The target is phosphohistidine phosphatase from the Terrabacteria group.

Target sequence: MRTIILLRHGKSSWSDPTLADLDRPLAPRGERASQRIAKYIRQKKIRPALVLCSPSLRTRQTLEAIESSLGKQSVIELEPQLYAASEGELLQRLQALPESVDSVMLIGHNPGLHELARTLASRGDELPQLEEKFPTGALATLVVDSESWAALGPGDAELVDYVVPRQLG

Starting minibinder: SREEMYKVIRRFLEEGKRVAEEEGISKEEAYLIVVKEFEKEDNDRYLMIVNGVFREVILPEEKK

A model of the two together, with the target as the first chain:
Amino acid sequence: MRTIILLRHGKSSWSDPTLADLDRPLAPRGERASQRIAKYIRQKKIRPALVLCSPSLRTRQTLEAIESSLGKQSVIELEPQLYAASEGELLQRLQALPESVDSVMLIGHNPGLHELARTLASRGDELPQLEEKFPTGALATLVVDSESWAALGPGDAELVDYVVPRQLG
Amino acid sequence: SREEMYKVIRRFLEEGKRVAEEEGISKEEAYLIVVKEFEKEDNDRYLMIVNGVFREVILPEEKK
């Protein structure tokens, strides 16, 4: 069984508009949302074998907020390809995963994350909500039916969990 | 795509000009308002593009 977990970074800060995009940090609201997601990850025991995180400051800060909730077994890598990655680039990265990896979390950006989720997920009770939006701090869990990572394609996944920070207290 | 990028840039520049004229505020202030409106569209790629234009084209050289 293969699992894909998609996490969009928390809300960005515009308190310093002169920053380059790569260096733009989370807003206080985005940090609080990240802490709510961290609690959810801990409570649901979401423990991916591999975490690939975009190198931007806001995605790294989101990772920092959730890292202790992932447990000790997760391998965490900064992945330059995830920065503003297209759906196709994200799909190719997943298709290149070693078969020894049974679960992966991507911490990244829209529209690539949202488009990837919509392309892969063909069923699930929360599919309409996912199809409508994938806001900052959104967390989606997809279970894959394909024979391998290399064979992963459109419609090959079930959306088994979808949560946004607004739903968490 | 390059065409999508140009459309986003044109839209950003046109909106910033409109806001500056309608609100009677500086170009820098107007374009910052427009950047924040792009944030509401939930598209980080568009936001990355307009952030770059804001920094390179709108901001005075001494603030870069």

All structures and binding outcomes here are computed predictions, and none has been measured in an experiment.

## Candidate 1: L32V/D44T

L32V/D44T is predicted to weaken binding greatly relative to the starting design, the first incumbent. Binder L32 rests against target P17, while binder D44 forms a salt bridge with target R8, hydrogen-bonds to H9 and N110, and lies against H109. The candidate cannot be placed reliably on the target. Losing the aspartate's charge is a plausible cause, but the replacements are not tested separately.

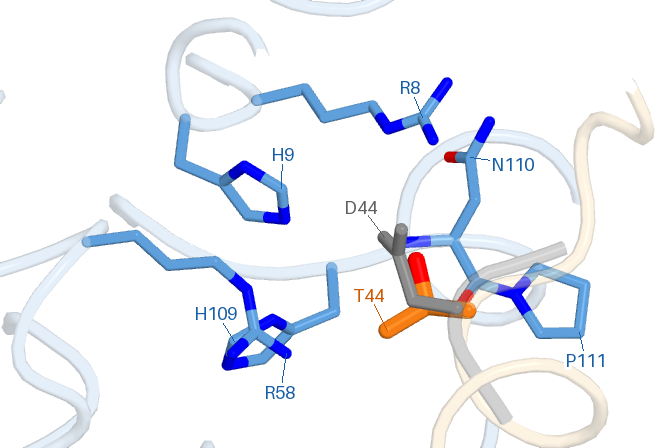
D44T overlaid on the incumbent's pose, with the old side chain gray, the new one orange, and target residues including R8, H9 and N110 blue. Only one of the repeated predictions is pictured each time, with dashes for its possible hydrogen bonds; some don't hold up in repeat predictions, and the text doesn't count them.

## Candidate 2: E39N

With E39N, predicted binding weakens sharply. E39, in the binder's second helix, pairs with the positive charge of target K11. Asparagine is neutral and shorter, so it cannot keep that salt bridge, which may be why no dependable complex emerges.

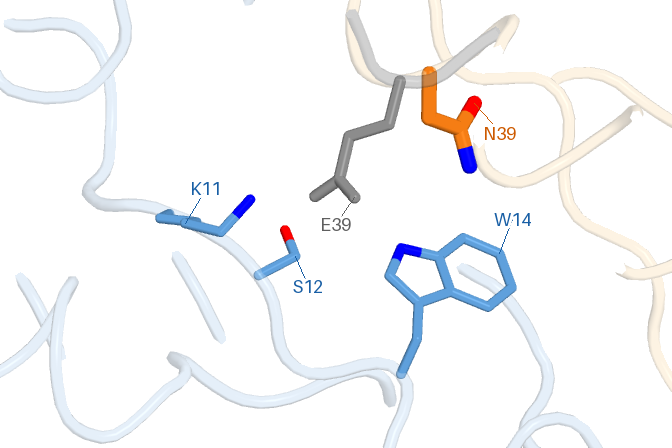
E39N superimposed on the incumbent, near target K11, S12 and W14.

## Candidate 3: M48R

M48R is expected to weaken binding substantially. From the binder's third helix, M48 nestles against target D21, Y83 and A84. With arginine the binding mode becomes uncertain. Despite the nearby aspartate, a bulky charged group probably fits poorly beside the tyrosine and alanine.

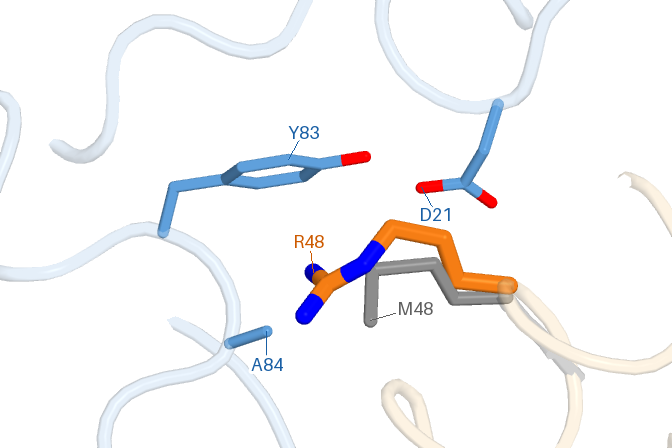
M48R in the incumbent's pose, with target D21, Y83 and A84.

## Candidate 4: M48I

Modelled binding is much weaker with M48I. Isoleucine is hydrophobic too, yet the fit against target D21, Y83 and A84 gives way to an unresolved complex. Shape seems to matter here: methionine is long and flexible, whereas isoleucine is shorter and branches next to the backbone.

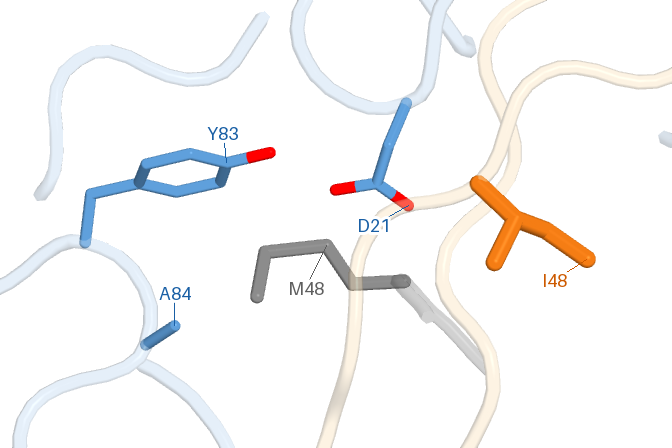
M48I overlaid on the incumbent, beside target D21, Y83 and A84.

## Candidate 5: R55K

R55K is predicted to weaken binding. Binder R55 hydrogen-bonds to the backbone of target T18 and lies along L19 and A20. Lysine keeps the charge but leaves the binder's placement in doubt, suggesting that this target loop suits arginine's reach and broad hydrogen-bonding head.

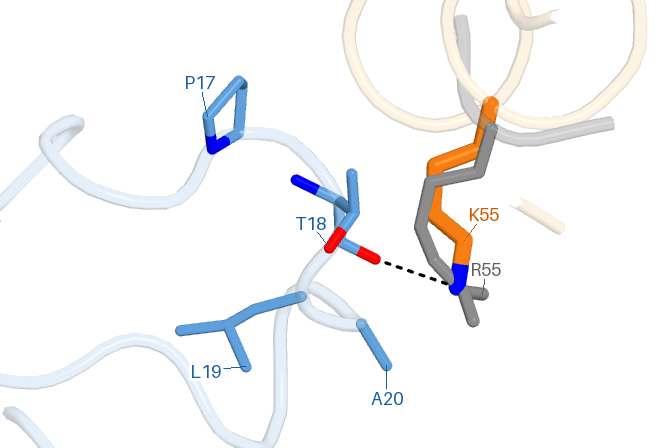
R55K beside target P17, T18, L19 and A20.

## Candidate 6: K27E

The charge reversal K27E weakens computed binding. K27, in the binder's second helix, makes no lasting contact with the target, yet the candidate has no trustworthy docked position. The contacts do not explain this result.

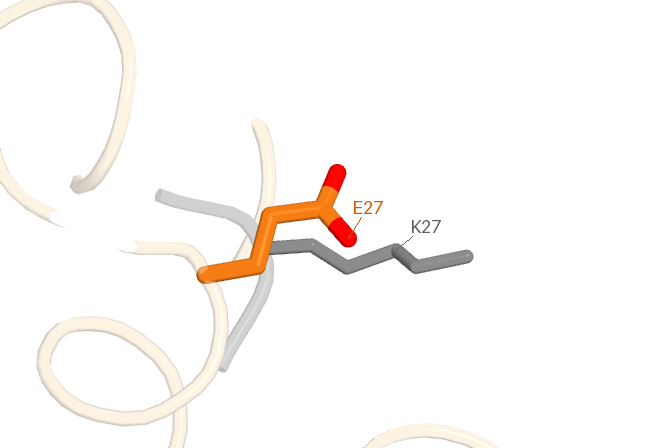
K27E, with no target residue near enough to draw.

## Candidate 7: N51S

N51S is predicted to strengthen binding and becomes the incumbent. In the binder's third helix, N51 touches target W14 and D21 and hydrogen-bonds to R24 and the L19 backbone. Serine keeps only the W14 contact, and binder R55 also loses its contact with target L19. These losses do not account for the gain, though a smaller side chain may sit more easily against this loop.

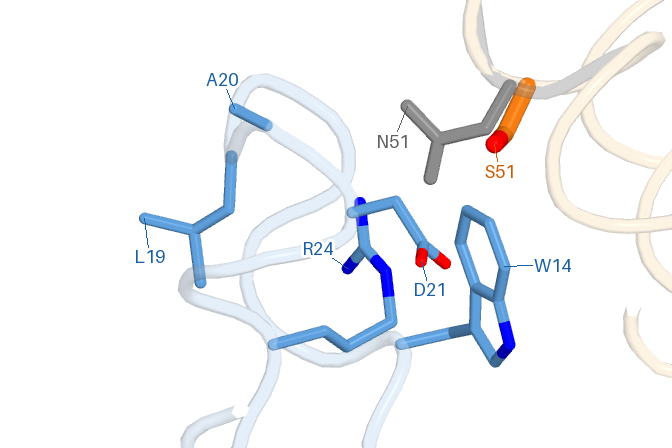
N51S among target W14, L19, D21 and R24.

## Candidate 8: V50I

Adding V50I strengthens predicted binding, and it is carried forward with N51S. Neither valine nor isoleucine at this third-helix position touches the target consistently. Nearby, binder S51 gains a hydrogen bond to target R24 and binder R55 settles against target T18, while binder L47 eases away from target W14. The benefit may be indirect, through a small change in how the helix sits.

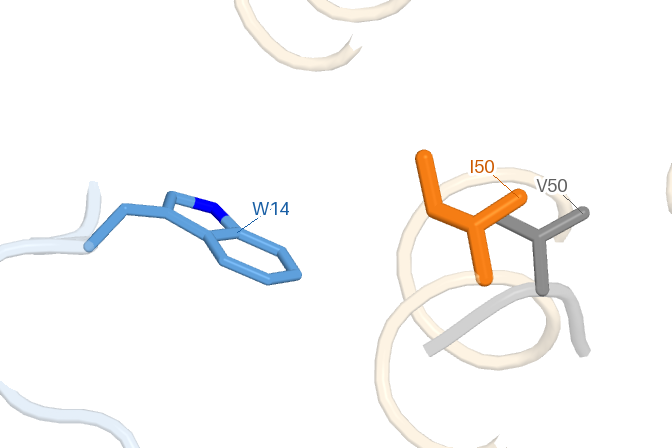
V50I with target W14.

## Candidate 9: L32D

L32D is expected to weaken binding severely. In the incumbent, binder L32 only grazes target W14, but with aspartate no convincing complex is found. So light a contact hardly explains the loss. A short, charged side chain may be costly beside the tryptophan or may unsettle the binder's second helix.

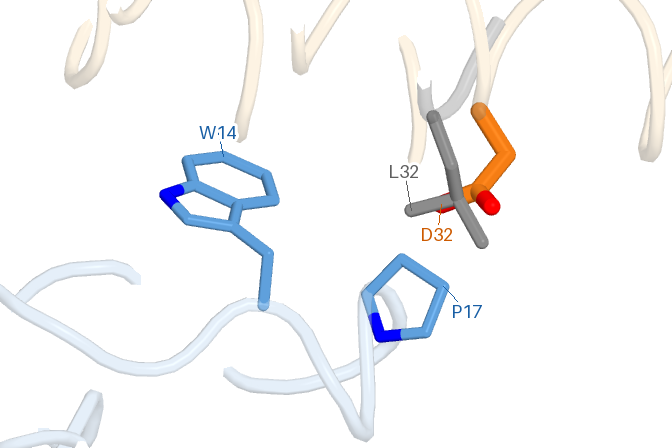
L32D near target W14 and P17.

## Candidate 10: D44S

Computed binding becomes far weaker with D44S. The aspartate, at the start of the binder's third helix, engages target R8, H9, H109 and N110, whereas the serine version has no well-defined placement. Serine can hydrogen-bond but cannot form the salt bridge, and as a lone replacement it points to the importance of D44 itself.

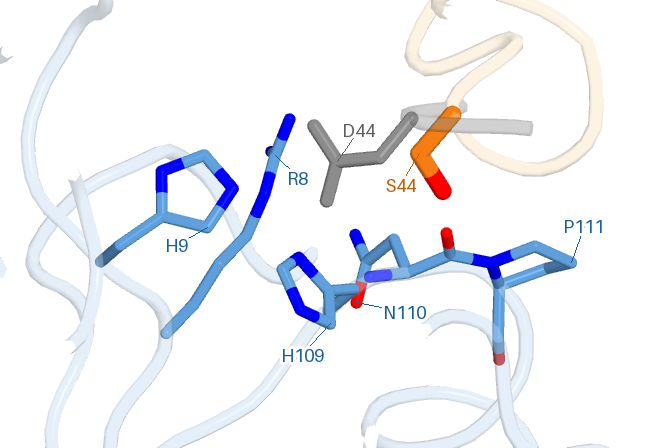
D44S in the incumbent's pose, with target R8, H9, H109 and N110.

## Candidate 11: S51R/K64L

Together, S51R/K64L are predicted to weaken binding greatly. Binder S51 touches target W14 and hydrogen-bonds to R24, while K64, at the binder's end, has no stable target partner. The new complex is uncertain. Arginine could crowd the site and repel target R24, although a contribution from K64L cannot be excluded.

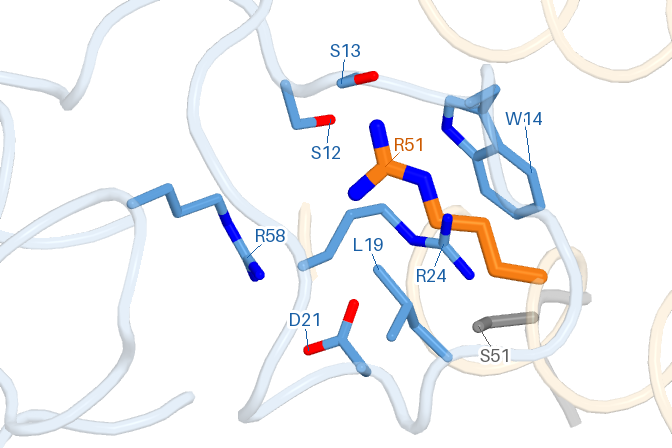
S51R superimposed on the incumbent, among target W14, D21 and R24.

## Candidate 12: D44N

D44N leaves modelled binding much weaker. Asparagine nearly matches aspartate in shape, yet the network with target R8, H9 and N110 is no longer reliably predicted. This suggests that the site needs the negative charge as well as the right size.

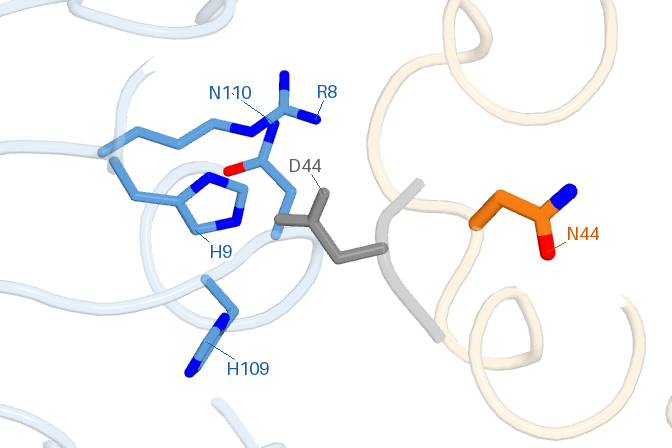
D44N overlaid on the incumbent, beside target R8, H9, H109 and N110.

## Candidate 13: D42L

A large weakening of binding is predicted for D42L. In the loop before the binder's third helix, D42 forms a salt bridge with target R8, touches P135 and hydrogen-bonds through its backbone to N110. With leucine, the binder's position is unresolved. Target R8 appears to favor having both binder aspartates nearby.

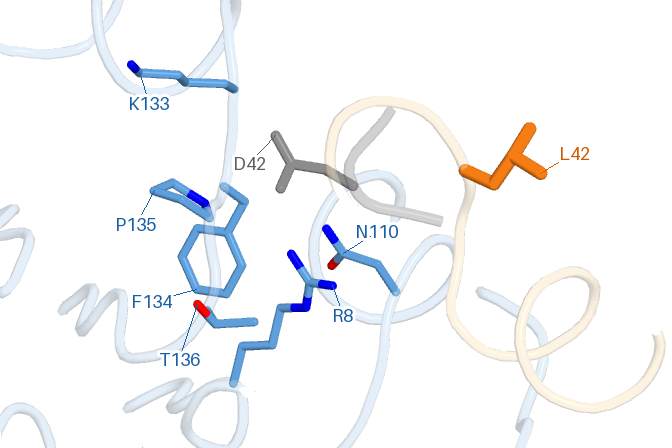
D42L in the incumbent's pose, near target R8, N110 and P135.

## Candidate 14: M48Y/R55T

M48Y/R55T is expected to weaken binding sharply. Binder Y48 keeps methionine's contacts with target D21 and Y83 but loses A84 and H109. Binder T55 still touches target T18, without arginine's hydrogen bond to its backbone. The rigid ring, the shorter threonine or both could be responsible.

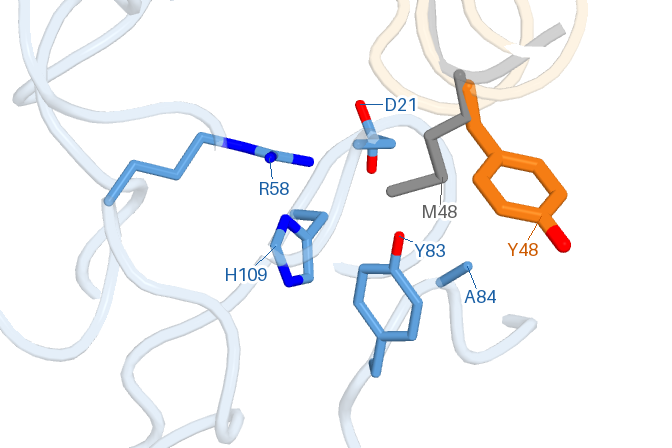
M48Y among target D21, Y83, A84 and H109.

## Candidate 15: R45Y/F54M

Predicted binding strengthens with R45Y/F54M, and both replacements join the incumbent. Binder R45 only brushes target A84, S86, N110 and P111, whereas Y45 makes a backbone-to-backbone hydrogen bond with N110, as R45 does in the starting design. Binder M54 rests against target P17 just as phenylalanine does. The third helix may be better seated, but neither replacement can be credited alone.

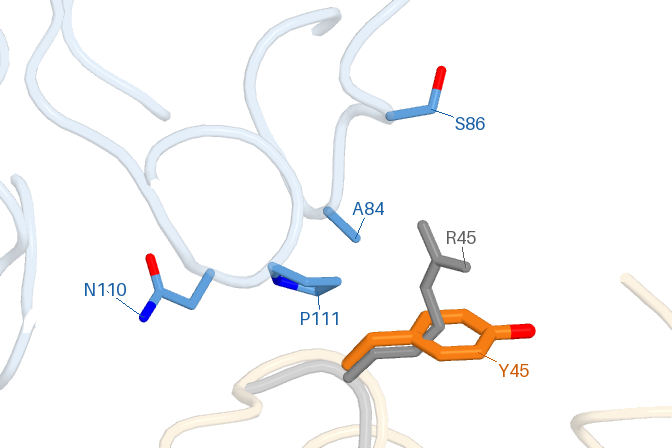
R45Y beside target A84, S86, N110 and P111.

## Candidate 16: D44L/L47N

D44L/L47N weakens computed binding drastically. Binder D44 anchors to target R8, H9 and N110, binder L47 only skims target W14 and D21, and the candidate cannot be docked with any certainty. A hydrocarbon in the aspartate's polar site is the likelier problem, given the earlier replacements there, though L47N may contribute.

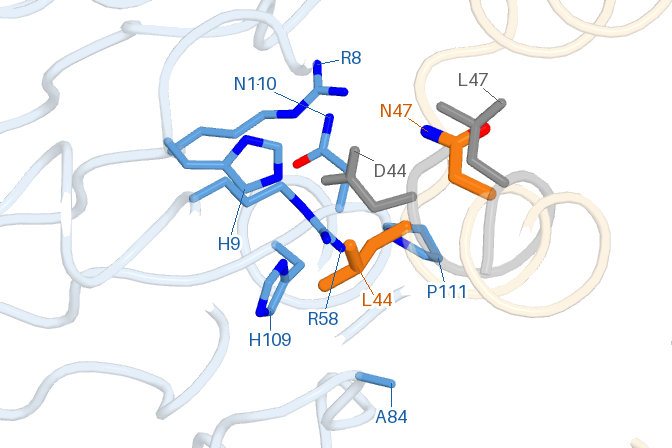
D44L/L47N overlaid on the incumbent, with target R8, H9, H109 and N110.

## Candidate 17: D44Y

With D44Y, binding is predicted to be far weaker. No credible arrangement replaces the aspartate's bonds to target R8, H9 and N110. Tyrosine lacks the charge, like every other replacement tried here, and its ring is probably too large as well.

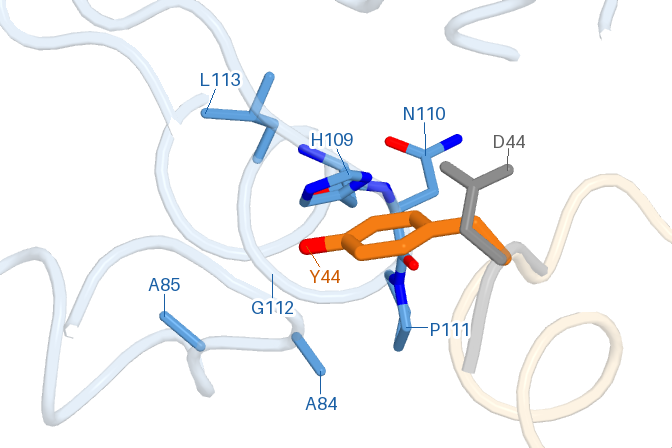
D44Y superimposed on the incumbent, near target A84, H109, N110 and P111.

## Candidate 18: L32K

L32K is expected to weaken binding. Binder L32 lies against target W14 in the incumbent. Lysine touches target P17 instead, while binder L47 picks up contact with W14. The loss is milder than with aspartate, perhaps because lysine's long hydrocarbon stem partly stands in for leucine.

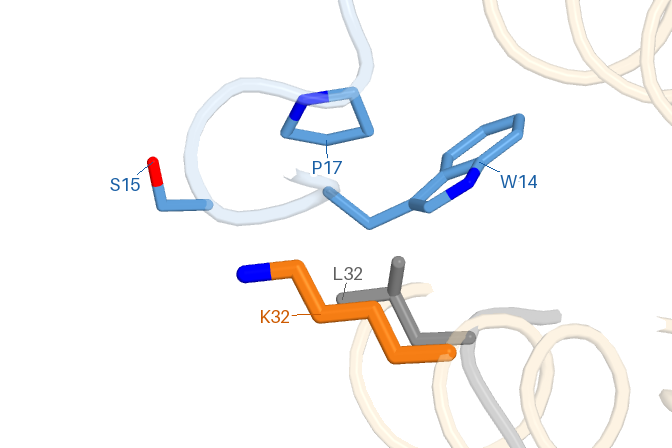
L32K with target W14, S15 and P17.

## What the target favors

The best design carries R45Y/V50I/N51S/F54M and is predicted to bind much more strongly than the starting design, with a confidently modelled interface.

Final sequence: SREEMYKVIRRFLEEGKRVAEEEGISKEEAYLIVVKEFEKEDNDYYLMIISGVMREVILPEEKK

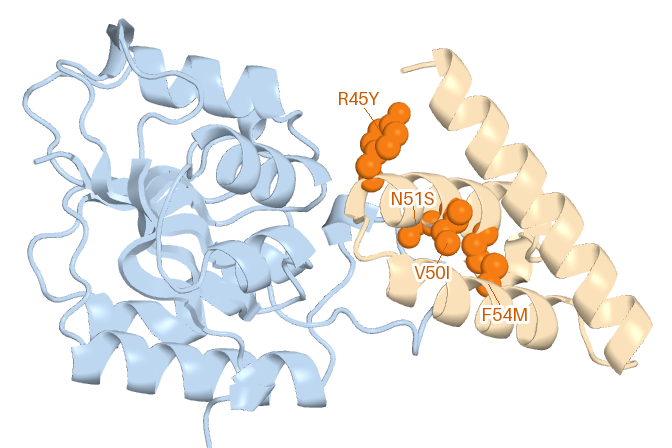
The whole final complex, with the target pale blue, the binder pale orange, and side chains that differ from the start as orange spheres.

The predictions favor an acidic anchor. Binder D42 and D44 pair with target R8, with D44 also hydrogen-bonding to target H9 and N110, and binder E39 pairs with target K11. Beside this anchor, they favor a flexible methionine at binder position 48, against target D21 and Y83.

Along the target stretch from W14 to R24, the preferred binder offers nonpolar L32 and V35 to W14, and M54 and L59 to P17. A small polar serine at binder position 51 meets target R24, and an arginine at 55 reaches the target T18 backbone. Binder I50 seems to help indirectly, while Y45 and M54 are supported only as a pair.

The predictions argue against neutralizing binder positions 39, 42 or 44, putting a charge at 32, or using a branched or charged residue at 48. They also disfavor reversing the charge of binder K27, although it has no steady partner on the target. Even the conservative-looking D44N, M48I and R55K weaken predicted binding.